The starting design is a nanobody directed at an inhibitor I9 domain-containing protein from Leotiomycetes fungi.

Target: MPEFIVAVKSGLSEEEYSKAQTHAKEKGGRIVSAFDRTGIMPGFVVDFPADSVSTLESGPHVESVEPNGEMRKQ

Starting nanobody: QVQLVESGGGLVQPGGSLRLSCVDSRSLSGVVLMNWYRQAPGKERELVAALLKSGITNYADSVKGRFTISRDNAKNTVYLQMRDLKPEDTAVYYCNLLSGRYVEQSPWGQGTQVTVSS

Structure prediction before any mutation:
Amino acid sequence: MPEFIVAVKSGLSEEEYSKAQTHAKEKGGRIVSAFDRTGIMPGFVVDFPADSVSTLESGPHVESVEPNGEMRKQ
Amino acid sequence: QVQLVESGGGLVQPGGSLRLSCVDSRSLSGVVLMNWYRQAPGKERELVAALLKSGITNYADSVKGRFTISRDNAKNTVYLQMRDLKPEDTAVYYCNLLSGRYVEQSPWGQGTQVTVSS
């Protein structure tokens, strides 16, 4: 599974932050790491099916999803 | 062990501008999140600017519209462009990088002093 960086809204409670990660797990993802929960760019890294990125994007509190791998030139 | 080196601080008048630099001996290509913090005397270190690998940025409300975080991957350097500086921006500024799939935090550097005074 490819790896994605998911950014979520800032100012979330611990429970709200965990809910975003739980949604990704329930939809078939595997959480690799989490970062900056109390900061201005909170998020997590998740392994997720590439053809299902819209499911990640629609998760609770999610503001952006982007690949965390080497970029192909094309 | 790798250390970040912050530079570009100094004494500046209110309304002035400075550009801070943060150099890491490692390539920025593995960095997930680039942060600038500041710490005024007697206060906790606060996060003021953040930059994701893709270029998405966010800022603390107190600096939004005045500070711009950016990077130059060829120089392994992260910048903080500060404009319209105010006395309350006086602090030691630190950068910090989070790298790899496990988002490992870099060690803290010495910081660079910014003093805004007439």

Numbering runs sequentially along each chain, not by an antibody scheme. All structures and effects on binding here are computed, and none has been measured.

The nanobody lies across the target's strands and neighbouring loops. Its Val32 and Lys53 meet the target's Ile5, while Leu33, Leu52 and Val103 gather around the target's Phe35. Its Leu47, Ala50 and Asn58 face the target loop carrying Ile40 and Met41. Among the polar contacts, binder Ser54 hydrogen-bonds to target Glu66, and binder Arg101 pairs with target Glu3 and Asp47. Every swap is made in the nanobody and judged against the reference, the best design so far.

Does our first swap, Arg101Met in CDR3, tend to improve or spoil binding?

Prediction: It tends to spoil it badly. Besides its salt bridges to the target's Glu3 and Asp47, the arginine rests against target Val32 and makes a backbone hydrogen bond to target Ser33. With methionine, the nanobody cannot be placed reliably. The positive charge probably matters, even with the target's own Arg30 nearby.

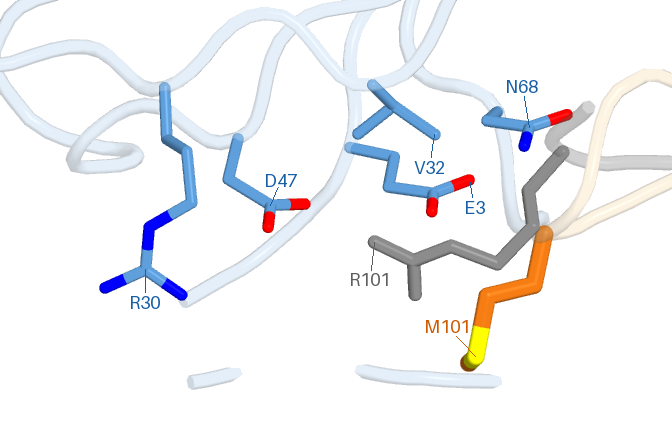
Arg101Met near target Glu3, Arg30, Val32 and Asp47, with the old side chain gray, the new one orange and target residues blue. Dashes in these pictures mark polar contacts in a single prediction; the text goes by what most predictions agree on, which may be fewer bonds.

Is Ala50Leu, in CDR2, expected to enhance or reduce affinity?

Prediction: Expected to reduce it sharply. Alanine nestles against the target's Ile40 and Met41, and leucine leaves the docking uncertain. Leucine suits those greasy neighbours chemically, so the likely trouble is lack of room.

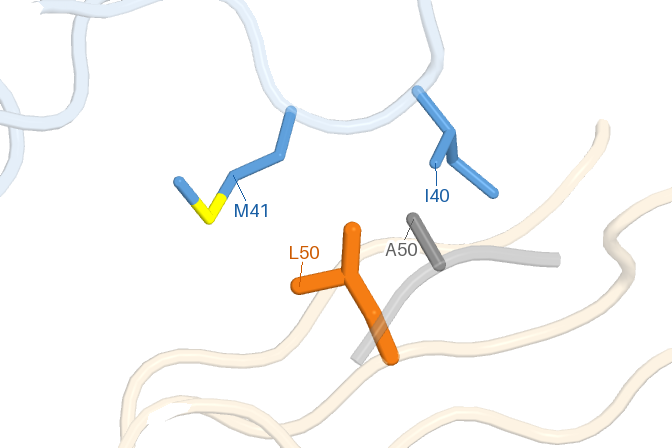
Ala50Leu beside target Ile40 and Met41.

How would Asn58Trp, also in CDR2, change the interaction?

Prediction: It would weaken it greatly. Asparagine hydrogen-bonds to the backbone of the target's Ile40, whereas the tryptophan variant finds no dependable fit. A bulky ring probably cannot reproduce that small amide's bond to the loop.

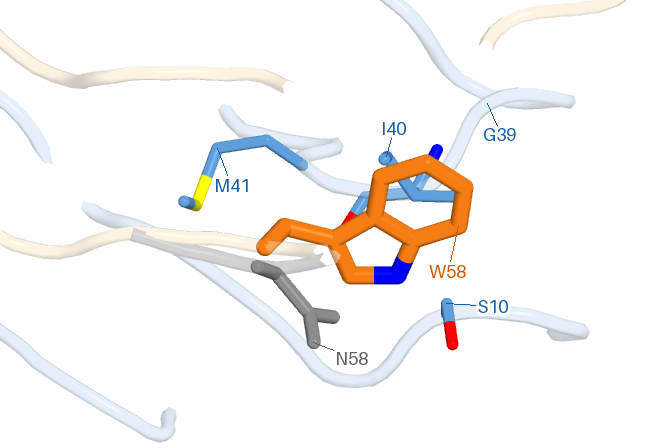
Asn58Trp laid onto the earlier design's pose, near target Gly39, Ile40 and Met41.

Would Val103Gly, in CDR3, help or hurt binding?

Prediction: It would hurt. Valine leans on the target's Phe35, and with glycine the arrangement of the complex is in doubt. Removing the side chain presumably uncovers part of the aromatic ring and may loosen CDR3.

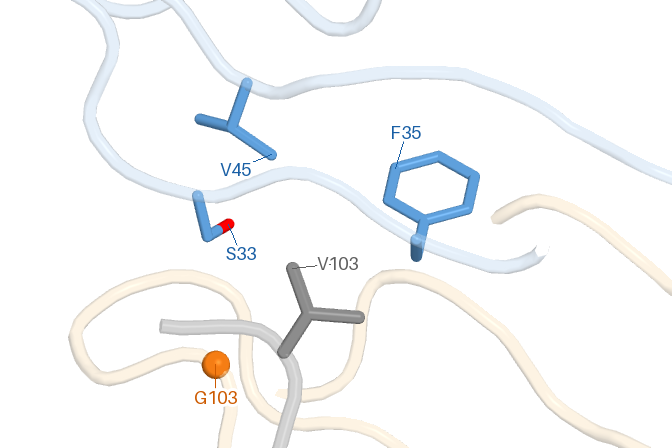
Val103Gly near target Ser33, Phe35 and Val45.

Should we expect higher or lower affinity from Asn35Tyr in CDR1 together with Gly100Leu and Val103Met in CDR3?

Prediction: Much lower. In the reference, Asn35 grazes the target's Asp36, Gly100 grazes its Asn68, and Val103 meets its Phe35. The variant has no trustworthy placement. Every replacement is larger, so crowding is plausible, but we cannot single out one swap.

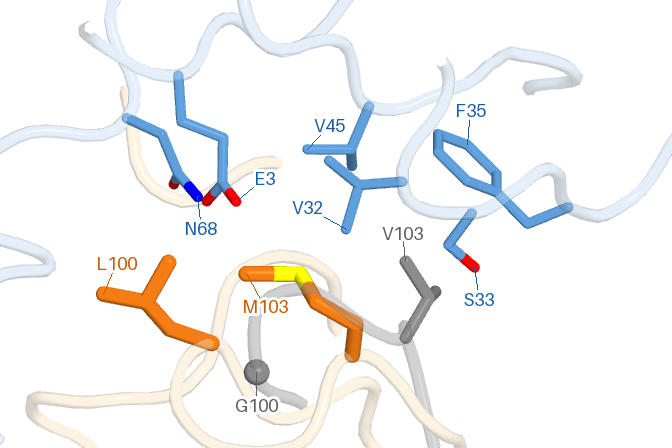
Val103Met and Gly100Leu near target Phe35, Val45 and Asn68.

What would the CDR3 swaps Leu98Gly, Tyr102Asp and Glu104Asp do to the interaction?

Prediction: They would weaken it severely. Leu98 brushes the target's Phe35, Tyr102 lies against the target's Val32, and Glu104 has no lasting partner. After the swaps, no clear binding mode emerges. Lost hydrophobic surface may be responsible, though this round cannot divide the blame.

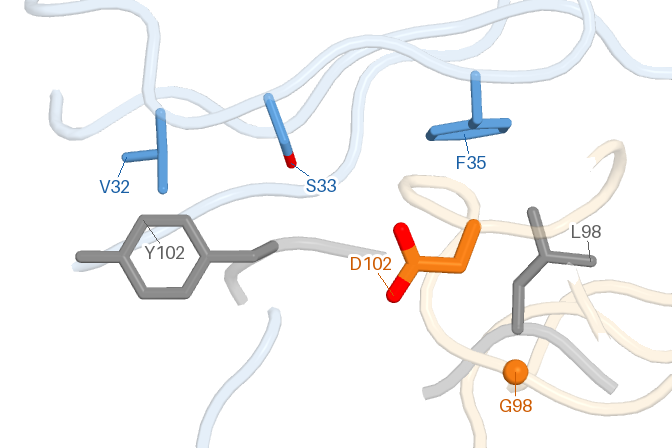
Tyr102Asp and Leu98Gly laid onto the earlier design's pose, near target Val32, Ser33 and Phe35.

Does Tyr102Asp alone tend to improve or spoil binding?

Prediction: It tends to spoil it, though less than the triple swap does. The ring that covers the target's Val32 gives way to a short, charged group, and the docking again becomes uncertain. This spot seems to favor a broad surface against the valine, and the gap between the rounds suggests that Leu98Gly, Glu104Asp or both add harm.

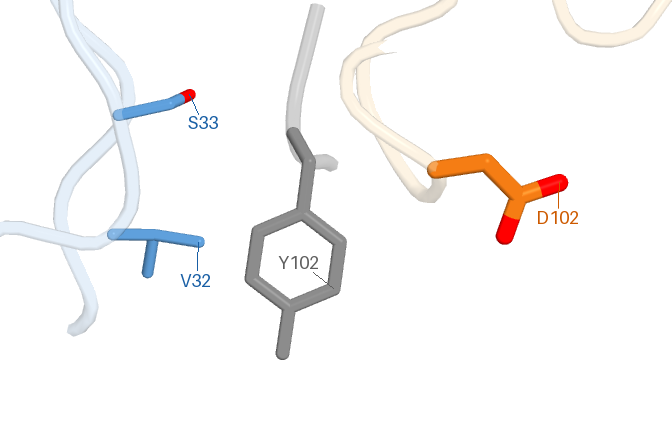
Tyr102Asp laid onto the earlier design's pose, beside target Val32 and Ser33.

Is Gly30Arg, in CDR1, expected to enhance or reduce affinity?

Prediction: Expected to enhance it. Glycine has no lasting contact, but arginine reaches a salt bridge with the target's Glu3 and a hydrogen bond to the backbone of its Asn68. Binder Lys53 also picks up target Met71, and binder Val103 picks up target Ser33. A long, positive side chain appears well suited to this acidic edge. The swap is kept, and this design becomes the reference.

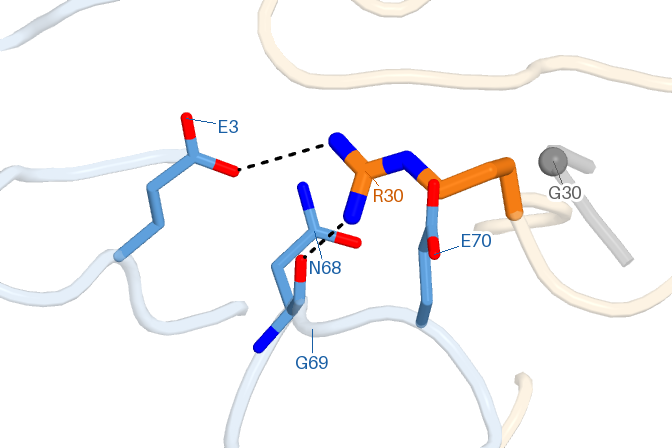
Gly30Arg near target Glu3, Asn68, Gly69 and Glu70.

How would Leu98Ile, in CDR3, change the interaction?

Prediction: It would weaken it greatly. In the current reference, leucine sits against the target's Phe35, while isoleucine yields no reliable complex. The two are equal in size and similarly greasy, so that contact hardly explains the drop. Branching closer to the backbone may disturb the shape of CDR3.

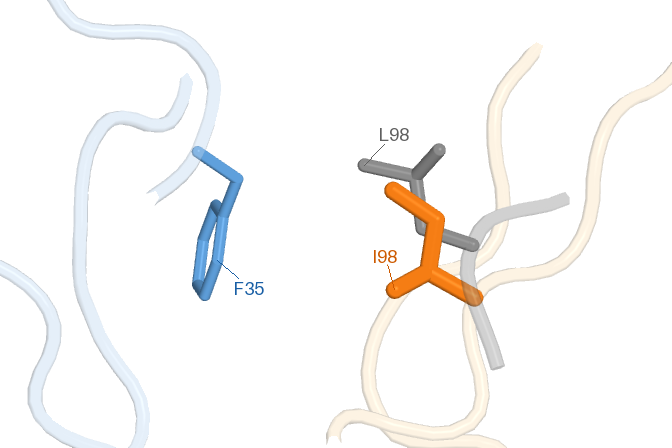
Leu98Ile beside target Phe35.

Does Gly100Asp, in the same loop, help or hurt binding?

Prediction: It hurts a great deal. The glycine backbone now hydrogen-bonds to the target's Asn68, and with aspartate the nanobody's position is unresolved. There may be no room for a side chain, which would also fit the earlier round containing Gly100Leu. A negative charge near the target's Glu3 could add to the cost.

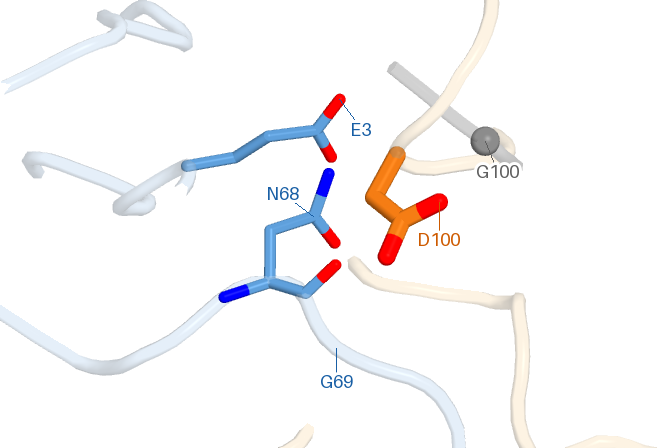
Gly100Asp laid onto the earlier design's pose, near target Glu3, Asn68 and Gly69.

Should Lys53Gln, in CDR2, raise or lower affinity?

Prediction: It should lower it. Lysine touches the target's Ile5 and Met71 and hydrogen-bonds to the backbone of its Gly69. Glutamine keeps Ile5 and Gly69 and adds a bond to target Asn68, but gives up Met71. Although binder Leu52 gains target Ile5, binder Ser54 loses its hydrogen bonds to target Glu66, and binder Gly100 loses its bond to Asn68. The losses among the neighbours seem to outweigh the local gain.

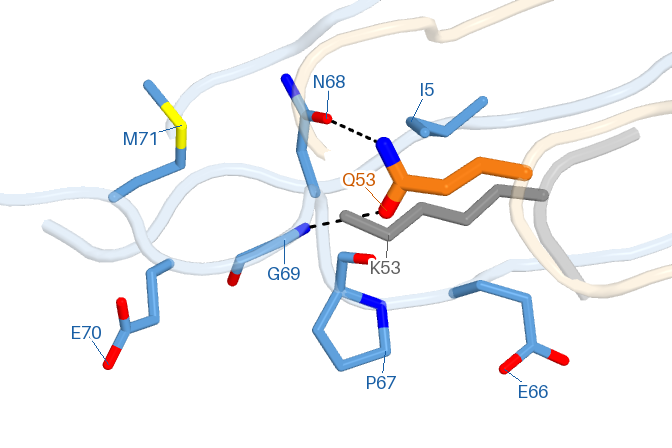
Lys53Gln near target Ile5, Glu66, Asn68, Gly69 and Met71.

What would Lys53Phe do to the interaction?

Prediction: It likely wouldn't change its strength. Phenylalanine trades the lysine's contacts for one with the target's Arg72, which also gains hydrogen bonds from the backbone of binder Ser29 and Val31. Meanwhile, binder Ile56 loses target Met41, Asn58 no longer nestles against target Ile40, and Gly100 loses its bond to target Asn68. These changes apparently cancel, so position 53 does not strictly need a charge. The reference keeps its lysine.

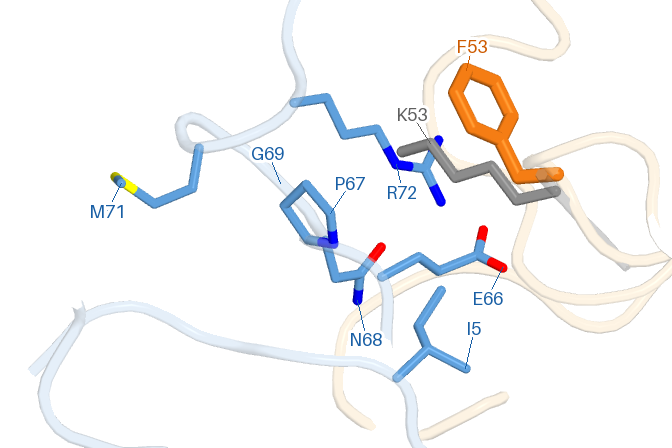
Lys53Phe near target Ile5, Gly69, Met71 and Arg72.

Do Arg30Gly in CDR1, Thr57Ser in CDR2 and Tyr102Asn in CDR3 together improve or spoil binding?

Prediction: They spoil it badly. Returning to glycine removes the links to the target's Glu3 and Asn68, and asparagine abandons the target's Val32. Position 57 only skims target Met41 either way. Binder Lys53 also lets go of target Gly69 and Met71. Earlier single swaps make positions 30 and 102 the likely causes, though their shares are unknown.

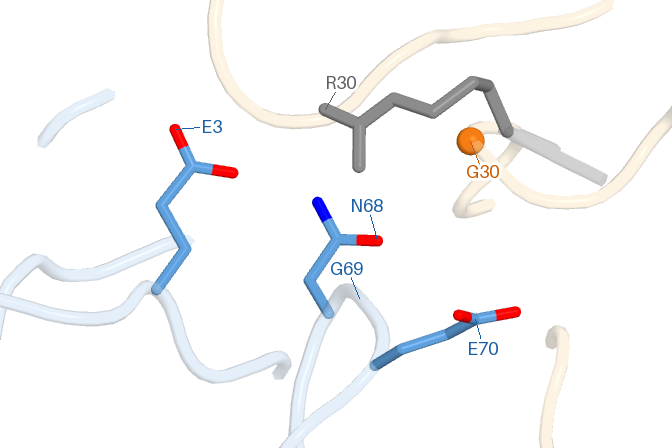
Arg30Gly near target Glu3, Asn68, Gly69 and Glu70.

Is Arg101Tyr, in CDR3, expected to enhance or reduce affinity?

Prediction: Expected to reduce it sharply. Tyrosine offers bulk and a hydroxyl, but cannot replace the salt bridges to the target's Glu3 and Asp47, and no convincing complex results. As with methionine, the missing charge is the simplest explanation. The binder's Arg30 evidently does not compensate, although it too reaches Glu3.

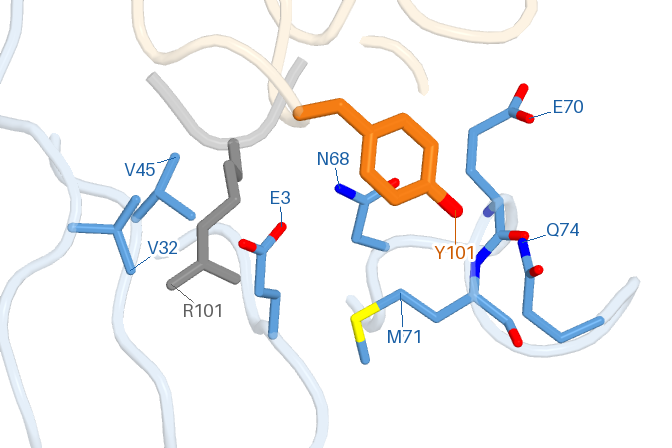
Arg101Tyr near target Glu3, Val32, Val45 and Asn68.

How would Lys53Arg, Ile56Arg and Tyr59Phe, all in CDR2, change the interaction?

Prediction: They would strengthen it. Arg53 keeps the lysine's contacts with the target's Ile5, Met71 and Gly69, while also lying along target Glu66 and hydrogen-bonding to target Asn68. Arg56 retains the isoleucine's contact with target Met41 and adds a salt bridge to target Glu63. Position 59 just brushes target Ile40 before and after, and binder Leu52 gains contact with target Phe35. The arginines plausibly suit this acidic stretch, but no swap is tested alone. All three enter the reference.

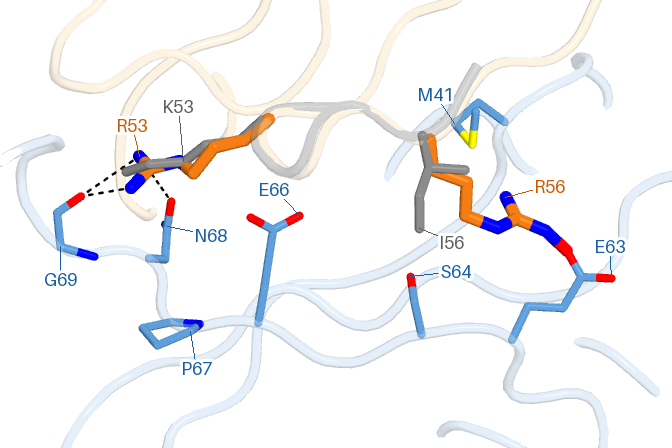
Lys53Arg and Ile56Arg near target Met41, Glu63, Glu66, Asn68 and Gly69.

Does Ser54Asn, in CDR2, tend to help or hurt binding?

Prediction: It tends to help. Serine hydrogen-bonds to the target's Glu66 through both side chain and backbone. Asparagine preserves that pairing, settles against Glu66 and adds a hydrogen bond to target Ser64. Its longer amide seems able to span both residues on the strand. The reference now carries Asn54.

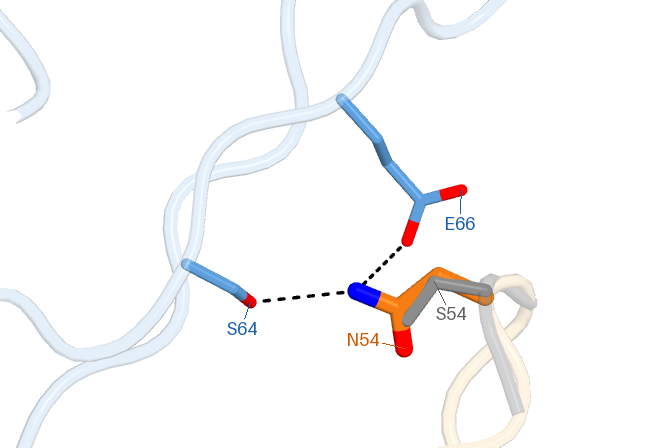
Ser54Asn beside target Ser64 and Glu66.

Should Leu28Asp and Arg30Asn in CDR1, with Arg101Ala in CDR3, raise or lower affinity?

Prediction: They should lower it steeply. Leu28 has no regular partner, but both arginines pair with the target's Glu3, and Arg101 also pairs with its Asp47. The variant cannot be docked with any certainty. Removing these positive charges while adding a negative one probably suits the acidic patch poorly, although the individual effects are not separated.

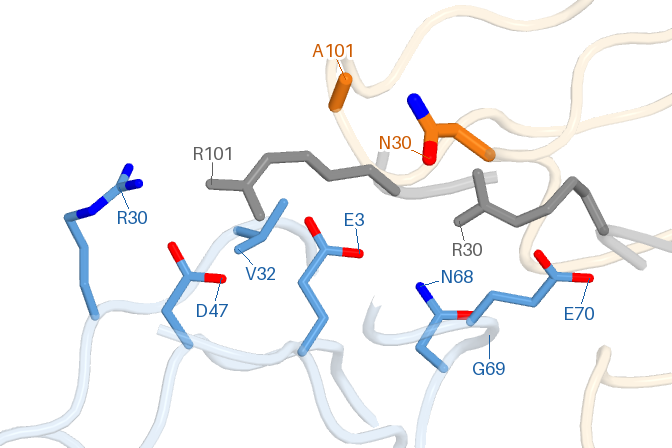
Arg101Ala and Arg30Asn near target Glu3, Val32, Asp47 and Asn68.

What would Leu33Lys, in CDR1, do to the interaction?

Prediction: It would weaken it. Leucine touches the target's Phe35, Asp36 and Met41. Lysine still meets Phe35 and Met41 and forms a salt bridge with Asp36, while binder Leu98 gains contact with Phe35. The contacts alone don't explain the decline. Perhaps burying a charge between greasy residues costs more than the salt bridge returns.

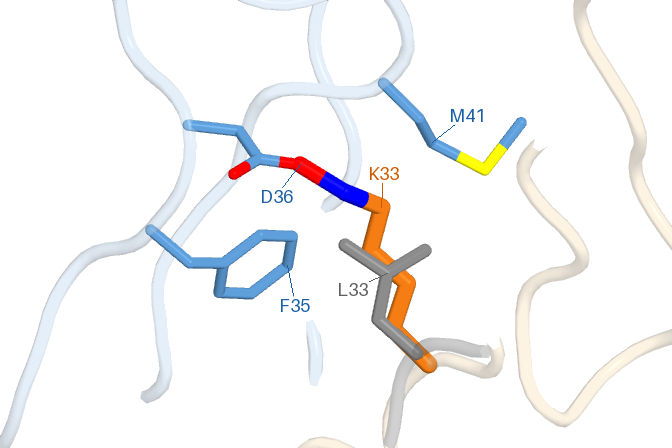
Leu33Lys near target Phe35, Asp36 and Met41.

The best design overall is therefore the reference carrying Gly30Arg, Lys53Arg, Ser54Asn, Ile56Arg and Tyr59Phe. It is predicted to bind far better than the start, with a confidently modelled interface.

Final nanobody: QVQLVESGGGLVQPGGSLRLSCVDSRSLSRVVLMNWYRQAPGKERELVAALLRNGRTNFADSVKGRFTISRDNAKNTVYLQMRDLKPEDTAVYYCNLLSGRYVEQSPWGQGTQVTVSS

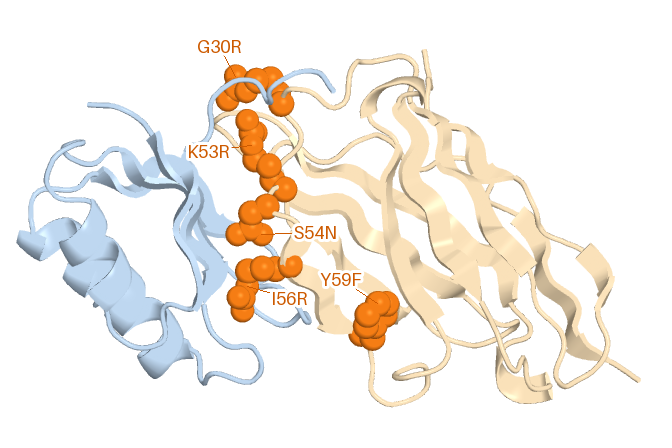
The whole final complex, with the target pale blue, the binder pale orange and side chains that differ from the start as orange spheres.

So what does this target want from a binder? The predictions favor a snug hydrophobic centre around its Phe35, Ile40 and Met41, supplied by the binder's Leu33, Leu98, Val103 and a small Ala50, with Tyr102 covering the target's Val32. Binder Val32, Leu47 and Leu52 also contribute contacts, though they are never varied.

Around that centre, the predictions favor long, positive side chains facing acids: binder Arg101 at target Glu3 and Asp47, and binder Arg30 at Glu3. Arg53 near target Glu66 and Asn68 and Arg56 at target Glu63 are supported only as part of a combination. Small amides suit binder position 54, against target Ser64 and Glu66, and position 58, against the backbone of target Ile40.

On the binder, the predictions argue against neutralizing Arg101, adding bulk at 50 or 58, replacing Gly100, reshaping Leu98, trimming Tyr102 or Val103, and putting a charge at 33, even one that makes a salt bridge.